Substitutions in a nanobody against a bacterial HMA domain-containing protein

The starting design was a 126-residue nanobody (VHH), modelled against a bacterial protein containing a heavy-metal-associated (HMA) domain.

Target sequence: MPEITVKGMSCGHCVAAMTKAMASLPGVSGVQVDLGSGRVSYECAAPIPKEDLDRVVKAAGFELAGA

Starting nanobody sequence: QVQLQESGGGLVAAGGSLRLSCAASGNSISIYGVGWYRQAPGKERELVASIDTDGDTHYADSVKGRFTISRDNAKNTVYLAMASLKPEDTAVYYCAANELRKKGTTYRADELKFYWGQGTQVTVSS

Computed backbone of the complex, before any changes:
Amino acid sequence: MPEITVKGMSCGHCVAAMTKAMASLPGVSGVQVDLGSGRVSYECAAPIPKEDLDRVVKAAGFELAGA
Amino acid sequence: QVQLQESGGGLVAAGGSLRLSCAASGNSISIYGVGWYRQAPGKERELVASIDTDGDTHYADSVKGRFTISRDNAKNTVYLAMASLKPEDTAVYYCAANELRKKGTTYRADELKFYWGQGTQVTVSS
């Protein structure tokens, strides 16, 4: 199960925003967010390039860890 | 169940400032994370800023450095101070409250319940 770590999420509004950002990527579904650790897990039909993940995370106002 | 009422919208020239208010009734705003959203014509509603129960804030990249969210639990109100306004900030602005329960460590967005205000129009002229 693919997983990224995201900085800057603190509440349910952040969960909703992050989910919407990930769903904009083709083939992404099943987004789950752990607010404590910043882990975001998802299902995808094909691997998502890191630059696409970074782009959508930054557009939502968060930061991809290890970028 | 909380009810929310936005105010403070209006017409402002580019480069100007406005402060929006989100007044809560029916429950204390202190138990909710609060977000400000906006929806421009023909676009989806987007989160622009949020503040949790501990005062931690988040901003969309498009408004960082220009918008400030704050809460005043004694007045049962959350504010959005908007500075350096641009025509692309023109939208209806909504506040929303979410009571995030801390059971478990992961969340799906469809498990969250939001309470919405009716919106206030902000128009930024060039």

Residues are numbered sequentially along each chain, not by an antibody scheme. All structures and binding changes described here were computed, and none was measured.

The nanobody sat against the target helix running from Gly12 to Lys20. Target His13 lay among binder Tyr37, Leu47, Ser50, Asn98 and Phe114, and hydrogen-bonded to Tyr37 and to the binder backbone at Gly33, Gly35 and Ala96. Further along the helix, target Lys20 formed a salt bridge with framework Glu44. On one flank, CDR3 reached target Val15, Thr19 and the stretch from Gln32 to Leu35. On the other, CDR2 and nearby framework residues met target Ala59 to Phe62. Each variant was made from the running best, initially this design, and compared with it.

1. Glycine was put in place of Asn98, a CDR3 residue that rested against target His13. The predicted effect was negative. The binder shifted, leaving Gly98 only brushing target Pro47, away from the original site. Removing the side chain probably took support from His13 and loosened the loop.

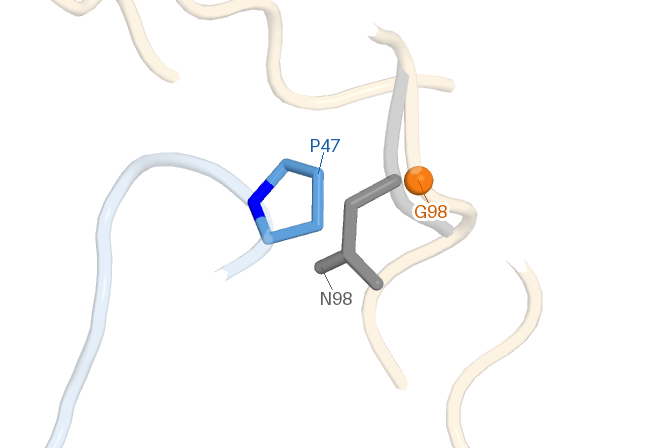
Glycine in place of binder Asn98, near target Pro47, with the old side chain gray, the new residue orange and target residues blue. In every panel, a dashed line is a polar contact in that particular model; the text follows the consensus of the predictions, so the two can differ.

2. Valine went in place of Tyr107 in CDR3. The tyrosine lay against target Val15 and made a backbone-to-backbone hydrogen bond with target Val33. This was predicted to be severely damaging, and the variant could not be placed reliably on the target. Valine can make the same backbone bond, so the loss more likely reflected the missing ring, whose broad surface suited the nonpolar patch around Val15.

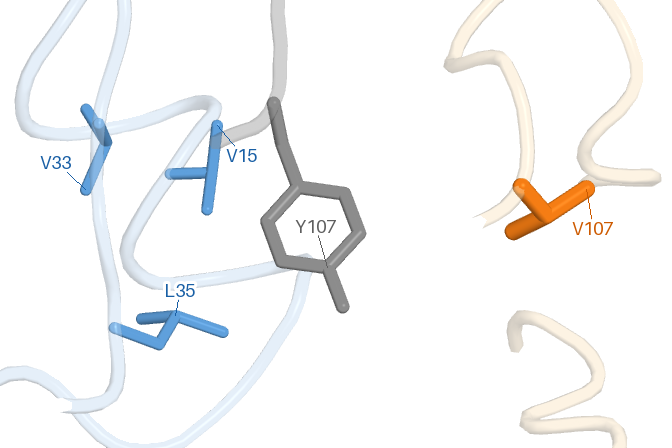
Valine in place of binder Tyr107, with target Val15, Val33 and Leu35.

3. This variant had tryptophan in place of His58 in CDR2. The histidine touched target Cys14, Gly61 and Phe62 and hydrogen-bonded to the backbone of target Ala60. The substitution was predicted to be deleterious, and no dependable binding arrangement emerged. The larger ring system may have been unable to fit while keeping a hydrogen-bonding group directed at Ala60.

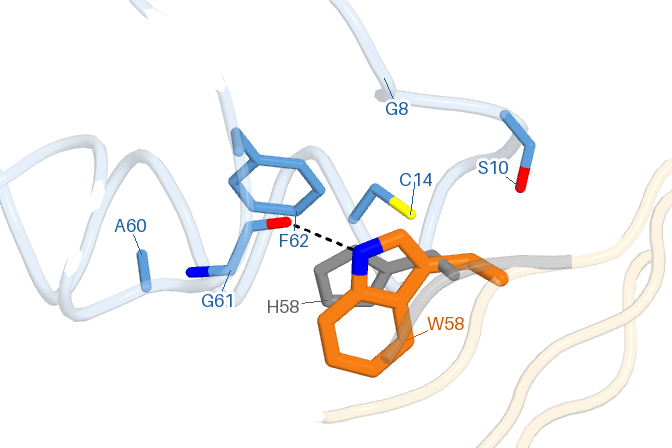
Tryptophan in place of binder His58, with target residues including Cys14, Ala60, Gly61 and Phe62.

4. Leucine was tried in place of Phe114, the CDR3 residue covering target Gly12 and His13. The predicted effect was strongly negative, and the binder's position became uncertain. Leucine is also hydrophobic, which suggested that the flat shape and reach of the ring mattered at this end of the helix.

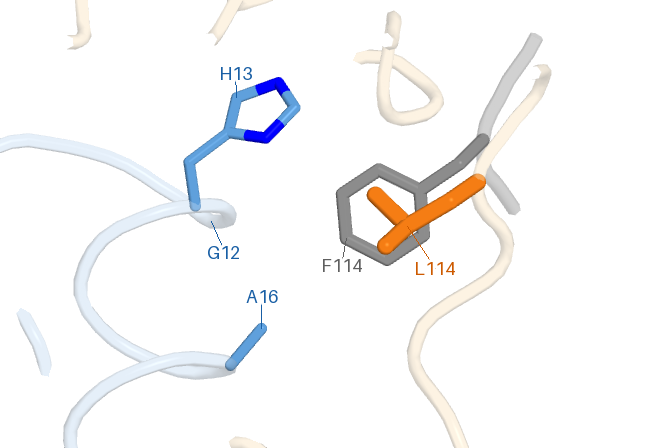
Leucine in place of binder Phe114, with target Gly12, His13 and Ala16.

5. Aspartate was introduced in place of Asn98, beside target His13. It was predicted to be beneficial, and the variant became the running best. Asp98 kept the His13 contact and added a hydrogen bond to the backbone of target Gly12, while binder Leu112 gained contact with target Ala16. A carboxylate plausibly suited this spot because the start of a helix exposes backbone NH groups and favors nearby negative charge.

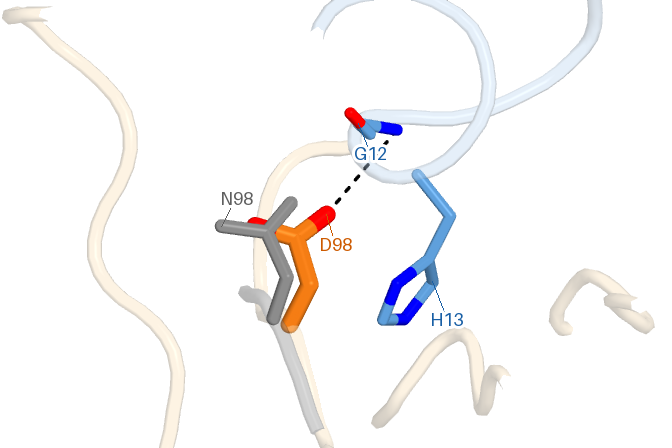
Aspartate in place of binder Asn98, with target Gly12 and His13.

6. Tyrosine went in place of Gly104, a CDR3 residue that only grazed target Asp34 and Gly36. The substitution was predicted to be neutral and was not carried forward. Tyr104 found no lasting partner on the target, and binder Thr106 lost its contact with target Gln32. This edge of the interface apparently had room for a ring but offered it little to rest on.

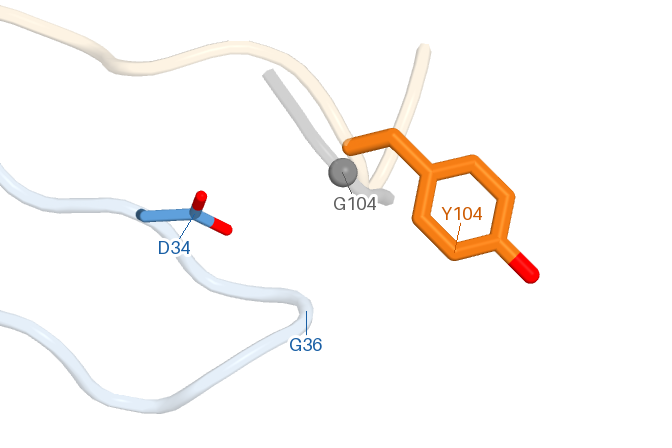
Tyrosine in place of binder Gly104, with target Asp34 and Gly36.

7. Alanine was put in place of Gly33 in CDR1, whose backbone hydrogen-bonded to target His13. The predicted effect was positive, so Ala33 joined Asp98 in the running best. The backbone bond survived, and the alanine now touched target Cys11. Binder Leu100 lost contact with target Gly12, as did Leu112 with target Ala16. The methyl group probably filled a small gap beside Cys11, and may also have steadied the backbone.

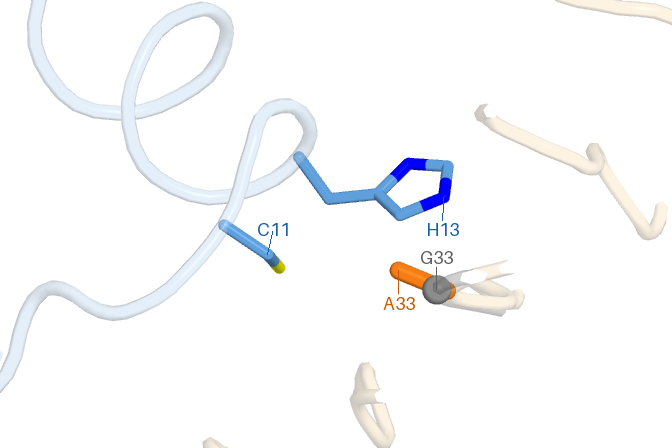
Alanine in place of binder Gly33, with target Cys11 and His13.

8. This variant carried asparagine in place of Phe114, which by then lay across target Gly12, His13 and Ala16. It was predicted to be highly deleterious. Asn114 kept only a glancing contact with His13. A short, polar side chain seemed unable to cover the helix surface that the small glycine and alanine left open.

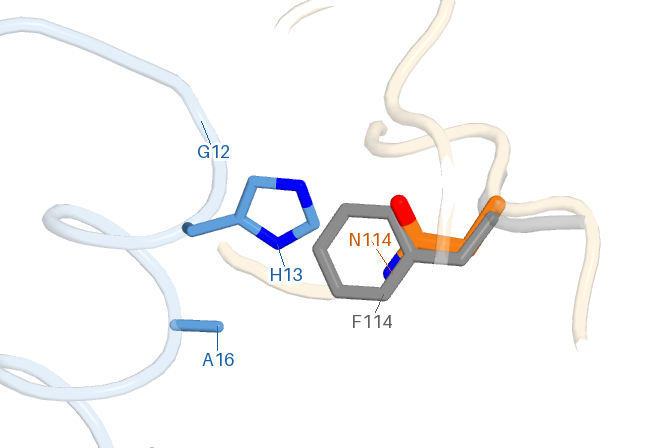
Asparagine in place of binder Phe114, with target Gly12, His13 and Ala16.

9. Asparagine was restored in place of Asp98, which touched target His13 and hydrogen-bonded to the backbone of target Gly12. The reversal was predicted to be very damaging. The binder adopted a different orientation, with Asn98 against target Pro47 and hydrogen-bonded to the backbone of target Ile48. Because the two side chains are nearly the same size, the result pointed to the carboxylate as what favored the original site.

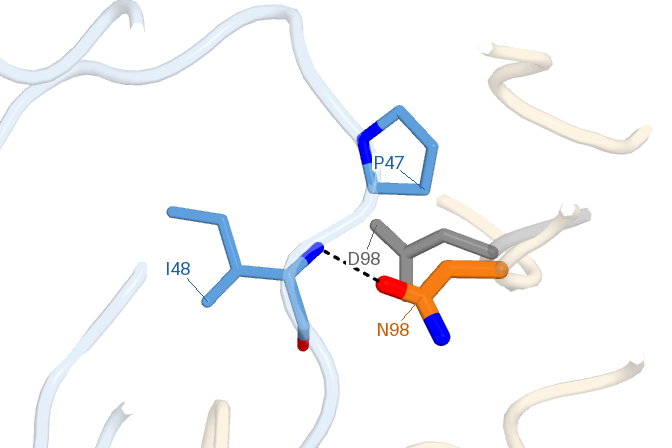
Asparagine in place of binder Asp98, with target Pro47 and Ile48.

10. Threonine was tried in place of Leu112, a CDR3 residue nestled against target Gly12 and Val15. The predicted effect was negative. Thr112 made no consistent contact with the target. Binder Asp52 also lost its hydrogen bond to target Ser10, and Phe114 lost contact with target Gly12. Threonine was probably too short and polar to reach this nonpolar face, letting neighboring contacts loosen.

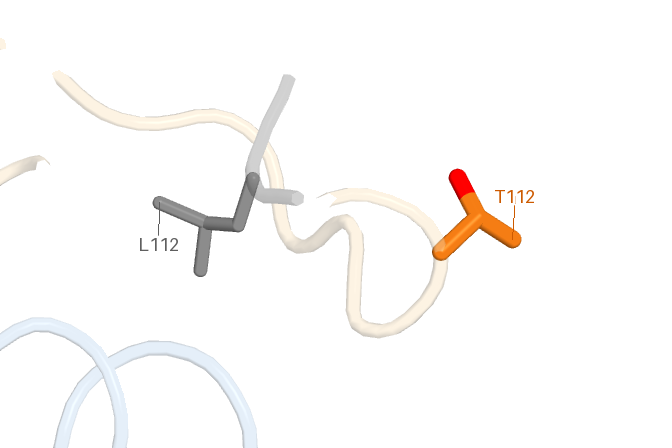
Threonine in place of binder Leu112, with no target residues drawn.

11. Glutamine went in place of Gly35 in CDR1, another residue whose backbone hydrogen-bonded to target His13. This was predicted to be strongly deleterious, and the complex could not be modelled with confidence. A long side chain here may have intruded on the space His13 occupied, although only glutamine was tested.

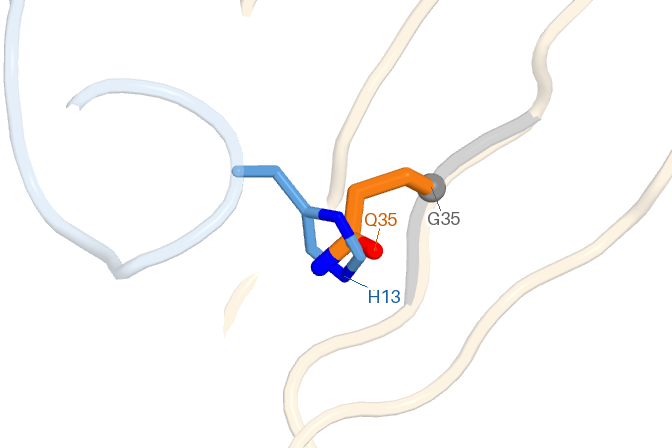
Glutamine in place of binder Gly35, with target His13.

12. Glycine was put in place of Asp98, the partner of target His13 and the Gly12 backbone. The predicted effect was large and negative. The binder moved, and Gly98 merely skimmed target Pro47. Binder Asp52 lost its hydrogen bond to target Ser10, while Tyr107 lost both its contact with target Val15 and its backbone bond to target Val33. These scattered losses suggested that Asp98 helped set the orientation of the whole binder.

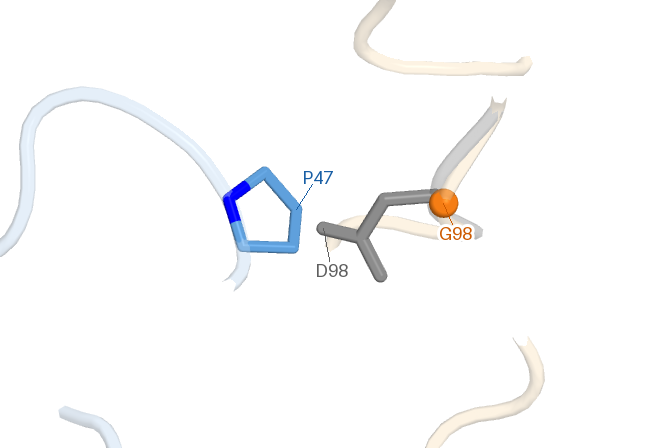
Glycine in place of binder Asp98, near target Pro47.

13. Arginine was introduced in place of Ala33, which touched target Cys11 and bonded through its backbone to target His13. It was predicted to be severely damaging, leaving no well-defined binding position. A gap that suited a methyl group was probably too tight for arginine, whose positive charge may also have been unfavorable near the start of the helix.

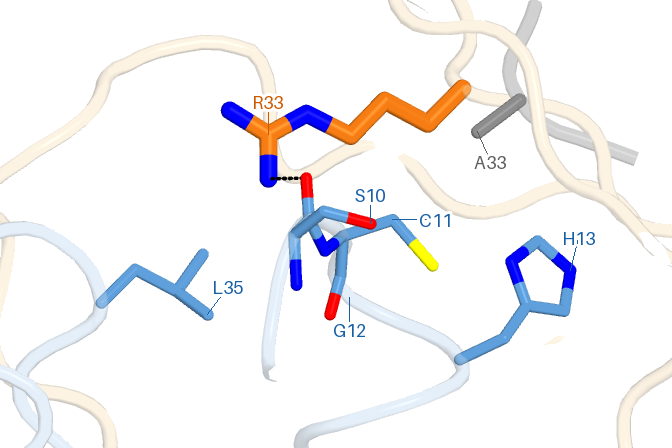
Arginine in place of binder Ala33, with target Ser10, Cys11, Gly12, His13 and Leu35.

14. This variant had asparagine in place of His58, which contacted target Cys14, Gly61 and Phe62 and hydrogen-bonded to the backbone of target Ala60. The substitution was predicted to be advantageous and joined Ala33 and Asp98 in the running best. Asn58 kept the Ala60 bond and the Phe62 contact but no longer rested on Cys14 or Gly61. The contacts alone did not explain the gain. Together with the tryptophan result, it suggested that a compact hydrogen-bond donor fitted more comfortably than a ring.

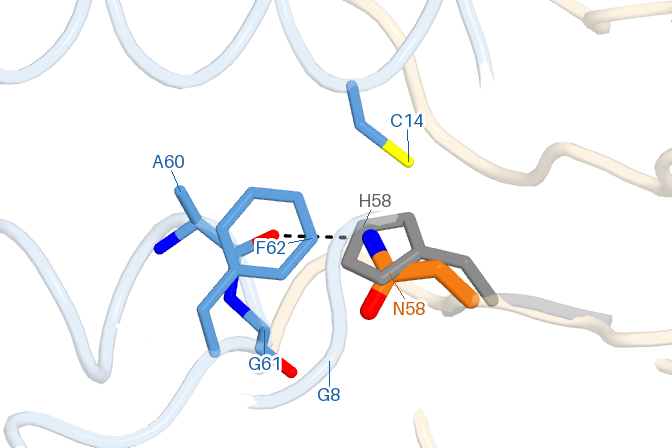
Asparagine in place of binder His58, with target residues including Cys14, Ala60, Gly61 and Phe62.

15. Leucine was tried in place of Phe114 in this new background, where the ring spanned target Gly12, His13 and Ala16. Its predicted effect was strongly negative here too. Leu114 made only faint contact with His13. Binder Asp98 gained contact with target Gly12, and Leu112 with target Ala16, but these apparently could not make up for the aromatic surface.

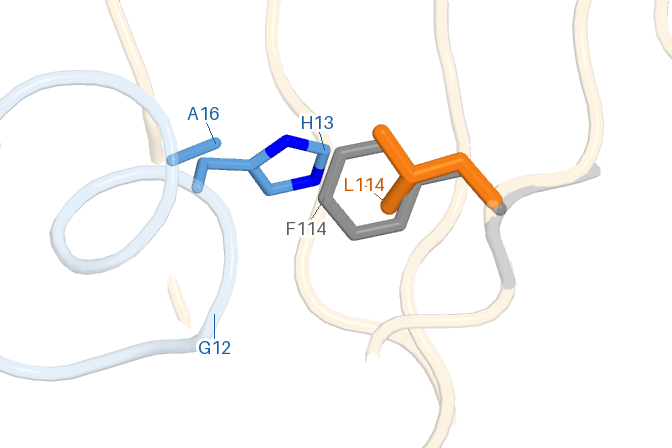
Leucine in place of binder Phe114, with target Gly12, His13 and Ala16.

16. Asparagine went in place of Asp98, which in the running best touched target His13 but no longer showed the hydrogen bond to Gly12. The substitution was predicted to be highly deleterious, and no reliable placement was found. The preference for aspartate thus outlasted that bond, consistent with a role for its charge near His13 and the helix end.

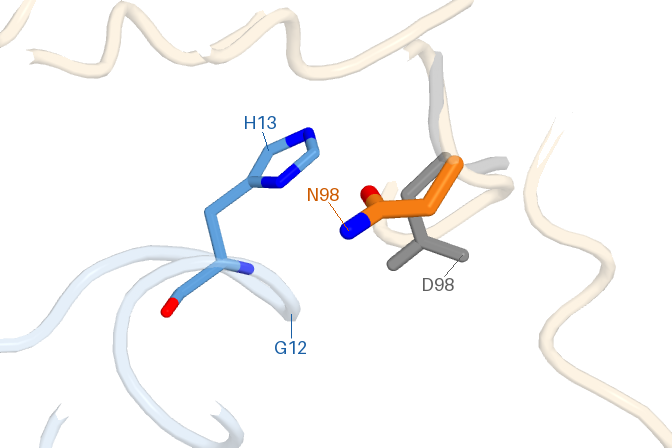
Asparagine in place of binder Asp98, with target Gly12 and His13.

The best design overall was variant 14, with alanine in place of Gly33, asparagine in place of His58 and aspartate in place of Asn98. Its interface was modelled with confidence, and it was predicted to bind far better than the starting design.

Final nanobody sequence: QVQLQESGGGLVAAGGSLRLSCAASGNSISIYAVGWYRQAPGKERELVASIDTDGDTNYADSVKGRFTISRDNAKNTVYLAMASLKPEDTAVYYCAADELRKKGTTYRADELKFYWGQGTQVTVSS

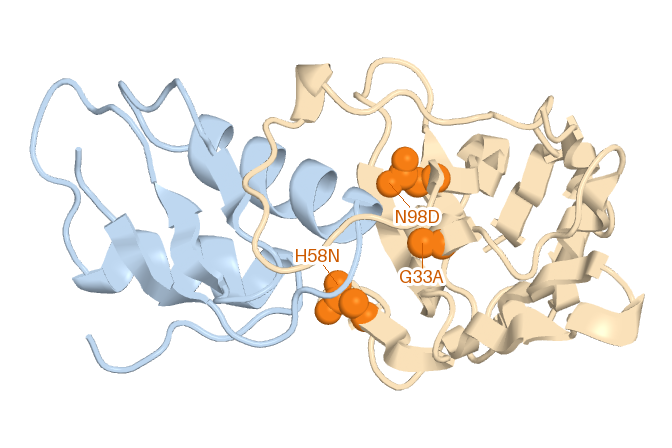
The whole final complex, with the target pale blue, the binder pale orange and the side chains that differ from the start as orange spheres.

The predictions favored a binder that closely enclosed target His13 and the start of its helix. That meant aspartate at binder position 98, alanine at 33 beside target Cys11, and glycine at 35. They also favored broad nonpolar cover from CDR3, with Phe114 over target Gly12, His13 and Ala16, Leu112 against Gly12 and Val15, and Tyr107 against Val15 and Leu35. At binder position 58, a compact donor to the backbone of target Ala60 did best. Binder Tyr37 and Glu44 kept their contacts with target His13 and Lys20 respectively, but neither was varied.

The changes to avoid, by these predictions, were loss of the carboxylate at 98, long side chains at 33 or 35, tryptophan at 58, and smaller replacements at 107, 112 or 114, including hydrophobic ones for the aromatic rings. Adding a ring at the peripheral position 104 was predicted to be tolerated but brought no gain.